Student: The target is a nucleotidyltransferase domain-containing protein, or one domain of it: MSIKESYGRNRAIRRFVKKAKELLSDELIDILIYGSVVRGEAKPESDIDVIVIVNREEFESQMKLASLAFDVLMDTGEYISVQAVKLEDFNRDTIFMRNVREEAIHVV

The starting binder is this nanobody: QVQLVESGGGLVQAGGSLRLSCAASGSTSNIKSMGWYRQAPGKQRELVAAIIKDGYIEYADSVKGRFTLSRDNAKNTVYLQMNSLKPEDTAVYYCNVYRGRQYWGQGTQVTVSS

Backbone model:
Amino acid sequence: MSIKESYGRNRAIRRFVKKAKELLSDELIDILIYGSVVRGEAKPESDIDVIVIVNREEFESQMKLASLAFDVLMDTGEYISVQAVKLEDFNRDTIFMRNVREEAIHVV
Amino acid sequence: QVQLVESGGGLVQAGGSLRLSCAASGSTSNIKSMGWYRQAPGKQRELVAAIIKDGYIEYADSVKGRFTLSRDNAKNTVYLQMNSLKPEDTAVYYCNVYRGRQYWGQGTQVTVSS
Repeated sequence: MSIKESYGRNRAIRRFVKKAKELLSDELIDILIYGSVVRGEAKPESDIDVIVIVNREEFESQMKLASLAFDVLMDTGEYISVQAVKLEDFNRDTIFMRNVREEAIHVV
Repeated sequence: QVQLVESGGGLVQAGGSLRLSCAASGSTSNIKSMGWYRQAPGKQRELVAAIIKDGYIEYADSVKGRFTLSRDNAKNTVYLQMNSLKPEDTAVYYCNVYRGRQYWGQGTQVTVSS
């Protein structure tokens, strides 16, 4: 992974986080980055995997976040693969959520 | 390298329809988005519609409800169905694919007459 690609990911994450806070306001509980980026295994073509924990409106939030991911892709070239989940769903004892909880970086 | 083949443009009366297609070939793994932009004389190139990997589709406000973007993943092809065409839709339409960088088609003219 080149230094330029690392800077691009950082810029994409910062823009996503800033705009997500503005778009979701009181719905936003947390933003988590997980997957190959946080494990140091990302390749140039790797997506940035993100979970956004929301209060109640996961479908509306998902729509807003997908539109934001589109904007970030056009601005930065980095694709954020985002999933909005409610806190109760994030706390369920599933293999996927357990792995996310163990490796994720909190950015909110 | 990604190669783009566009087709389907032309001249049509206001209220009519056209269907554009764009097929991507070459190194097409992990395409992050595919779509259409347009540029009218003297104006900046603007998004018309694009689809990203997860299936989310962004439309320009000016075409919502009239244009429909669809994707055939097996063929790496996107289609733009343009209905209820207006003279202000007259432009060169460019296919756009994002895979590591942006790739652009050569453009196809769409002309909508009164």

Where do they meet?

Tutor: The nanobody's CDR2 lies against a target helix bearing A66, S67 and F70, and against Y79 on a strand. Its CDR loops also reach target loop residues E45, D47 and G77. Numbering is sequential along each chain, not by an antibody scheme. All structures and binding effects here are computed, not measured.

Student: Taking this design as the parent, what does D54→Y do in CDR2?

Tutor: It scores far below the parent. D54 hydrogen-bonds to target Y79 through both backbone and side chain, whereas the mutant has no reliably predicted pose. The ring may be too bulky here.

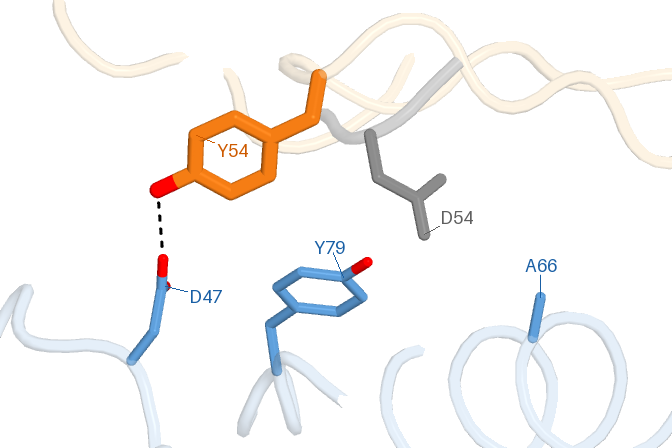
D54→Y near target D47, A66 and Y79, with the old side chain gray, the new one orange and target residues blue. Only one of the repeated predictions is pictured each time, with dashes for its possible hydrogen bonds; the text counts only contacts that most of the models share.

Student: What about S33→F + Y98→L, in CDR1 and CDR3?

Tutor: That is predicted to weaken binding. S33 only grazes target L73 and M74, while Y98 rests on target G77. The mutant's placement is uncertain, so contacts cannot tell us which swap is responsible.

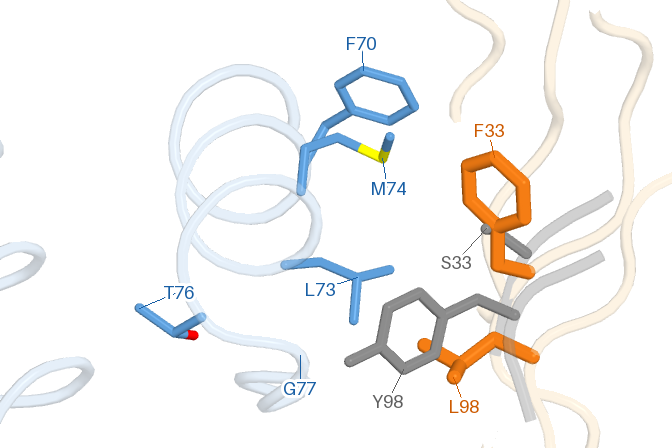
S33→F + Y98→L with target F70, L73, M74 and G77.

Student: And K53→M + Y56→F in CDR2?

Tutor: By the score, it is greatly inferior, with no dependable pose. In the parent, K53 forms a salt bridge with target D47, and Y56 hydrogen-bonds to target S67. Methionine lacks the charge and phenylalanine the hydroxyl, so either loss could matter.

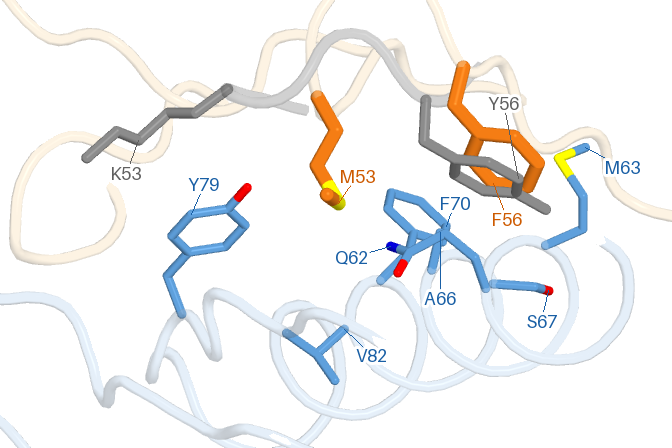
K53→M + Y56→F with target A66, S67, F70 and Y79.

Student: How does N30→F fare in CDR1?

Tutor: It scores below the parent. N30 hydrogen-bonds to the backbone of target E45, while F30 merely leans on that residue. Binder Y98 gains contact with target M74, but packing seems a poor substitute for a polar bond at this acidic loop.

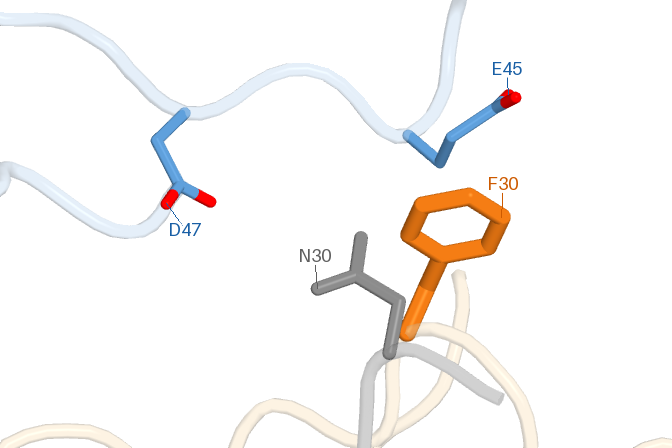
N30→F beside target E45 and D47.

Student: Suppose we take A50→Q + Y56→R in CDR2?

Tutor: The pair is predicted to diminish binding sharply, and no pose is trustworthy. A50 and Y56 both sit against target F70 in the parent. Long polar side chains may suit that aromatic surface poorly, though their effects cannot be separated.

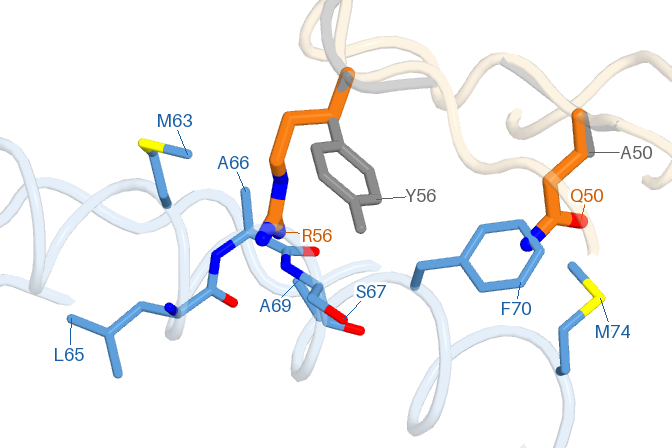
A50→Q + Y56→R, overlaid on the parent's pose, with target A66, S67 and F70.

Student: What happens with D54→I + Y98→H?

Tutor: This mutant scores far above the parent and replaces it. I54 gives up the side-chain bond to target Y79, keeps the backbone one and packs against target A66, plausibly a better neighbor for a hydrocarbon than for a charge. H98 touches target M74 instead of G77, and binder N30 gains a hydrogen bond to target D47. This comparison alone cannot divide the credit.

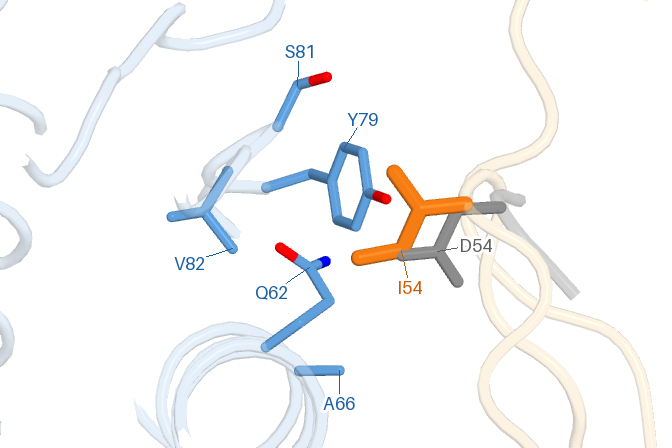
D54→I with target Q62, A66 and Y79.

Student: What if H98→Y restores the tyrosine?

Tutor: The reversal is predicted to weaken binding, so histidine stays. Y98 contacts target L73 and G77 instead of M74, and binder N30 loses its bond to target D47. Histidine therefore contributes in its own right alongside I54, perhaps by letting CDR1 settle against the acidic loop.

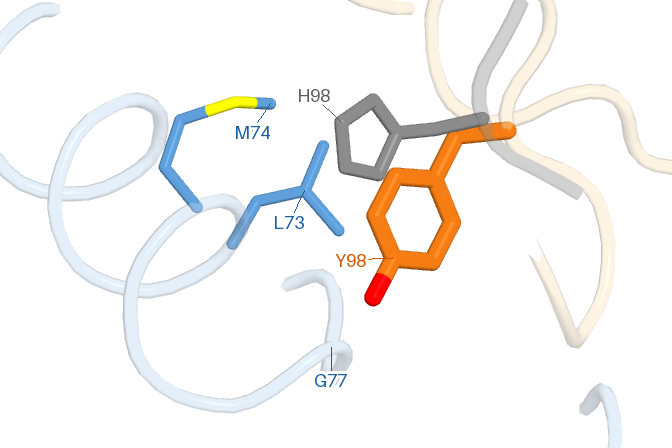
H98→Y near target L73, M74 and G77.

Student: How about Y56→I + E58→V?

Tutor: It scores well below the parent. I56 lies against target Q62, M63 and A66, abandoning tyrosine's contacts with S67 and F70. V58 also leaves F70 and just brushes S67. Despite some new packing elsewhere, binder I54 loses its hold on target A66 and Y79, and N30 its bond to D47. The shorter side chains appear to reseat the interface.

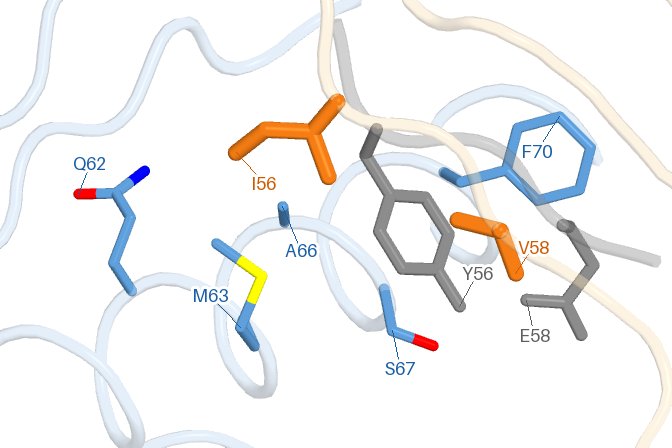
Y56→I + E58→V with target Q62, M63, A66, S67 and F70.

Student: And K32→Y + H98→V, in CDR1 and CDR3?

Tutor: The mutant is much inferior by the score. K32 lies along target L73 and Y79, and H98 touches target M74. With no credible pose afterward, the cause stays open, although a rigid ring may fit badly where lysine can bend.

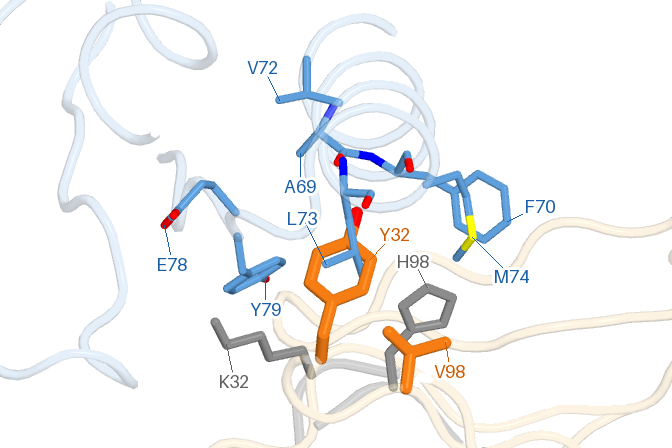
K32→Y + H98→V, overlaid on the parent's pose, with target L73, M74 and Y79.

Student: What does I54→N + G100→L do?

Tutor: It is predicted to strengthen binding, and becomes the parent. N54 retains isoleucine's contacts and adds a hydrogen bond to the backbone of target A66. In CDR3, L100 packs against target P44 and E45, where glycine has no stable contact. Binder I52 also gains target A69 and L73, while H98 shifts from M74 to G77. Either swap, or both, could supply the benefit.

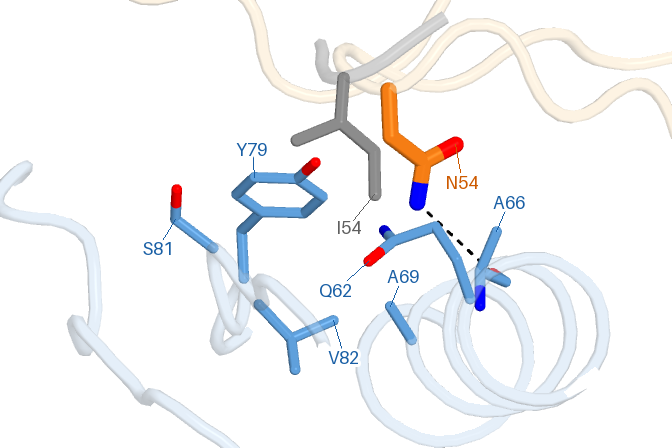
I54→N with target A66, A69 and Y79.

Student: Does I52→L in CDR2 make a difference?

Tutor: Yes, it is predicted to diminish binding. Leucine keeps target F70 and Y79 but misses A69 and L73. Binder N54 loses target A66, and N30 its bond to D47, despite new contacts along the helix. Both side chains are hydrophobic and equal in size, so branching probably decides the fit.

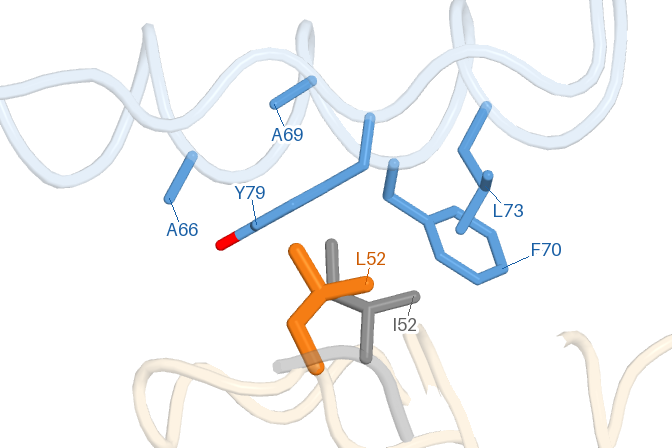
I52→L among target A69, F70, L73 and Y79.

Student: And K53→R?

Tutor: Arginine is inferior by the score. Like lysine, it pairs with target D47 and packs against Y79. However, binder N30 loses its hydrogen bonds to target E45 and D47, and N54 its bond to A66. The broader charged group may nudge its neighbors out of position.

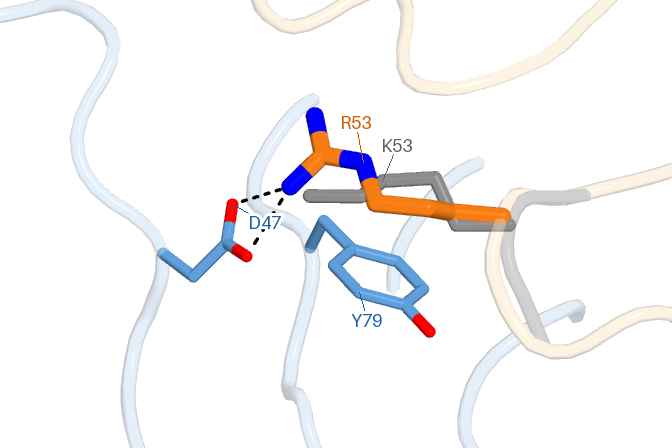
K53→R beside target D47 and Y79.

Student: What comes of S33→I + Y56→F?

Tutor: It scores far below the parent, and its pose is unresolved. Isoleucine adds bulk where S33 skims target L73 and M74, while phenylalanine cannot make Y56's bond to target S67. Crowding or the missing hydroxyl could be responsible.

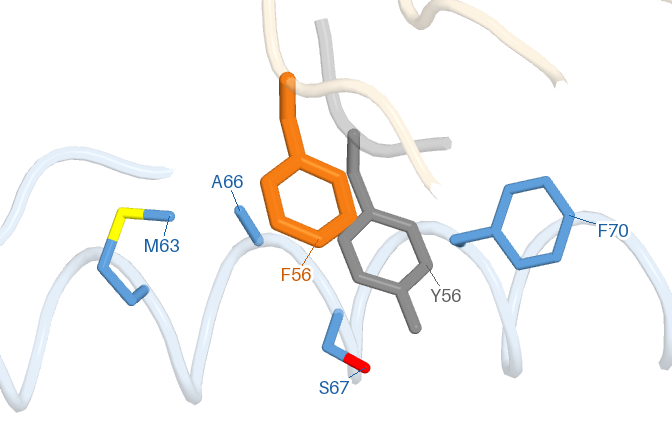
Y56→F with target A66, S67 and F70.

Student: How does K32→R + I52→L compare?

Tutor: It is predicted to weaken binding greatly. R32 keeps lysine's packing and its bond to the backbone of target G77, adding bonds to the backbones of E45 and S46. L52 again misses target A69 and L73, with the same losses at binder N30 and N54. The drop exceeds that of I52→L alone, suggesting arginine adds a cost that its contacts don't explain.

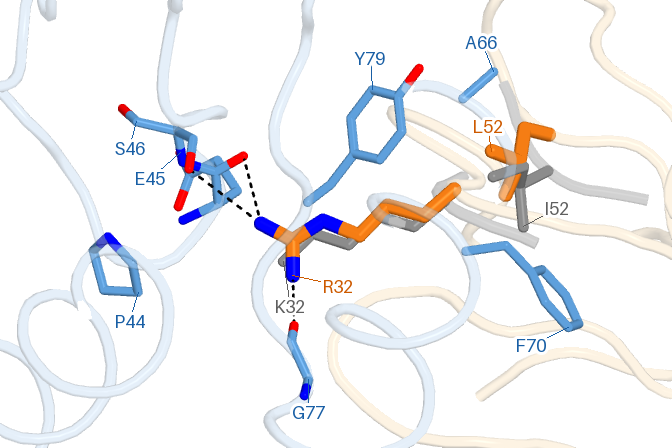
K32→R + I52→L with target E45, S46, F70, G77 and Y79.

Student: What about N30→D + Y56→F?

Tutor: By the score, that is far inferior. D30 loses asparagine's bonds to target E45 and D47 and puts a negative charge near E45, which likely repels it. F56 preserves the ring's packing but not the bond to target S67. Neither swap can be blamed alone.

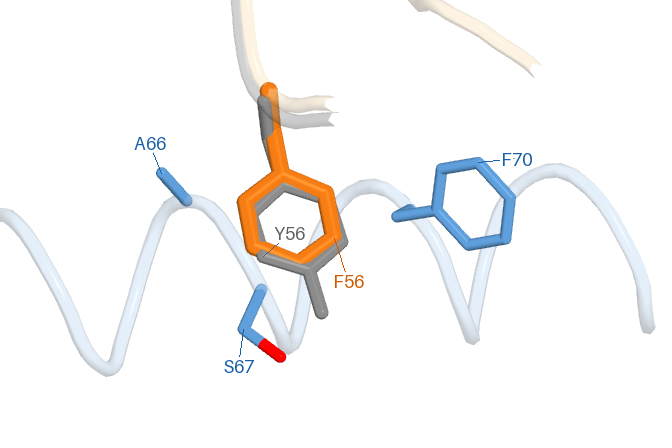
Y56→F against target A66, S67 and F70.

Student: And E58→R in CDR2?

Tutor: This swap is predicted to boost binding, so the parent takes it on. E58 only packs against target F70. R58 keeps that contact, hydrogen-bonds to target S67 and forms a salt bridge with D71. A long, positive side chain apparently complements this acidic spot on the helix.

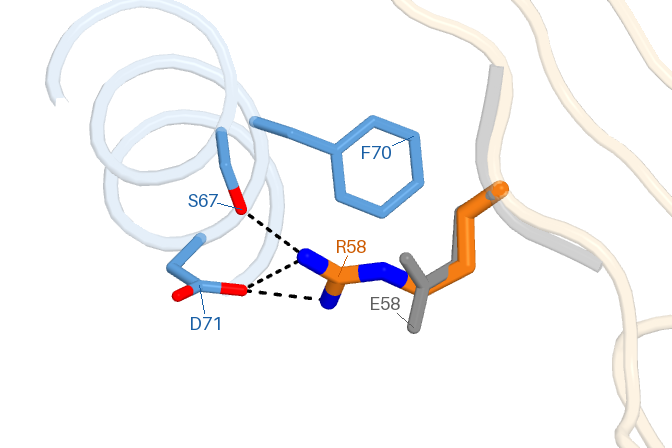
E58→R with target S67, F70 and D71.

Student: What is the result of I52→M + Y56→F?

Tutor: The mutant scores below the parent. M52 keeps target A69, F70 and Y79 but loses L73, and F56 again lacks the bond to S67. Binder R58 gains a bond to that serine's backbone, while H98 leaves target G77. Every mutant containing F56 falls behind, which points to the hydroxyl, but that swap never appears alone.

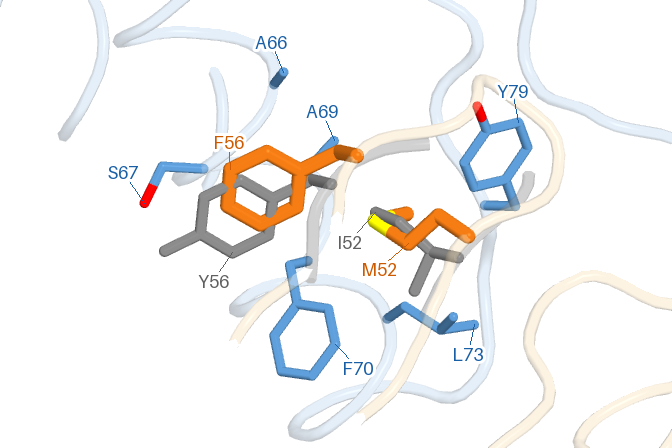
I52→M + Y56→F with target S67, A69, F70, L73 and Y79.

Student: Which design is best overall?

Tutor: The one carrying D54→N + E58→R + Y98→H + G100→L. It scores far above the start and has a confidently predicted interface: QVQLVESGGGLVQAGGSLRLSCAASGSTSNIKSMGWYRQAPGKQRELVAAIIKNGYIRYADSVKGRFTLSRDNAKNTVYLQMNSLKPEDTAVYYCNVHRLRQYWGQGTQVTVSS

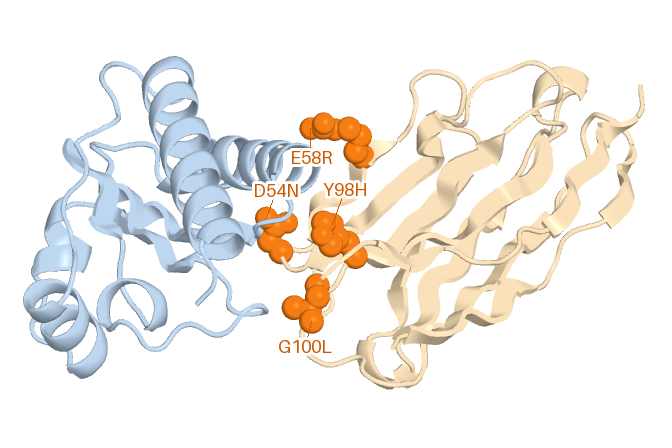
The final complex, with the target pale blue, the binder pale orange and side chains that differ from the start as orange spheres.

Student: So what does this target want from a binder?

Tutor: The predictions favor a close-fitting CDR2 around target F70 and Y79. That means isoleucine at binder position 52, also reaching A69 and L73, supported by small A50 and by Y56, whose ring covers the helix while its hydroxyl bonds to S67. Position 54 does best with a compact, uncharged side chain beside target A66 and a backbone bond to Y79.

Around that core, they favor matched polar partners: binder R58 for target D71, K53 for D47, and neutral N30 for E45 and D47. Binder K32 lies along target L73 and Y79. In CDR3, histidine is preferred to tyrosine at 98, and L100 reaches target P44 and E45, though its separate contribution is unknown.

They argue against phenylalanine at 30, leucine at 52, arginine at 53 and tyrosine at 54. On the weaker evidence of paired swaps, also avoid negative charge at 30, arginine or tyrosine at 32, bulk at 33 or 50, and replacing Y56. Even a conservative swap can keep its main contacts while costing its neighbors theirs.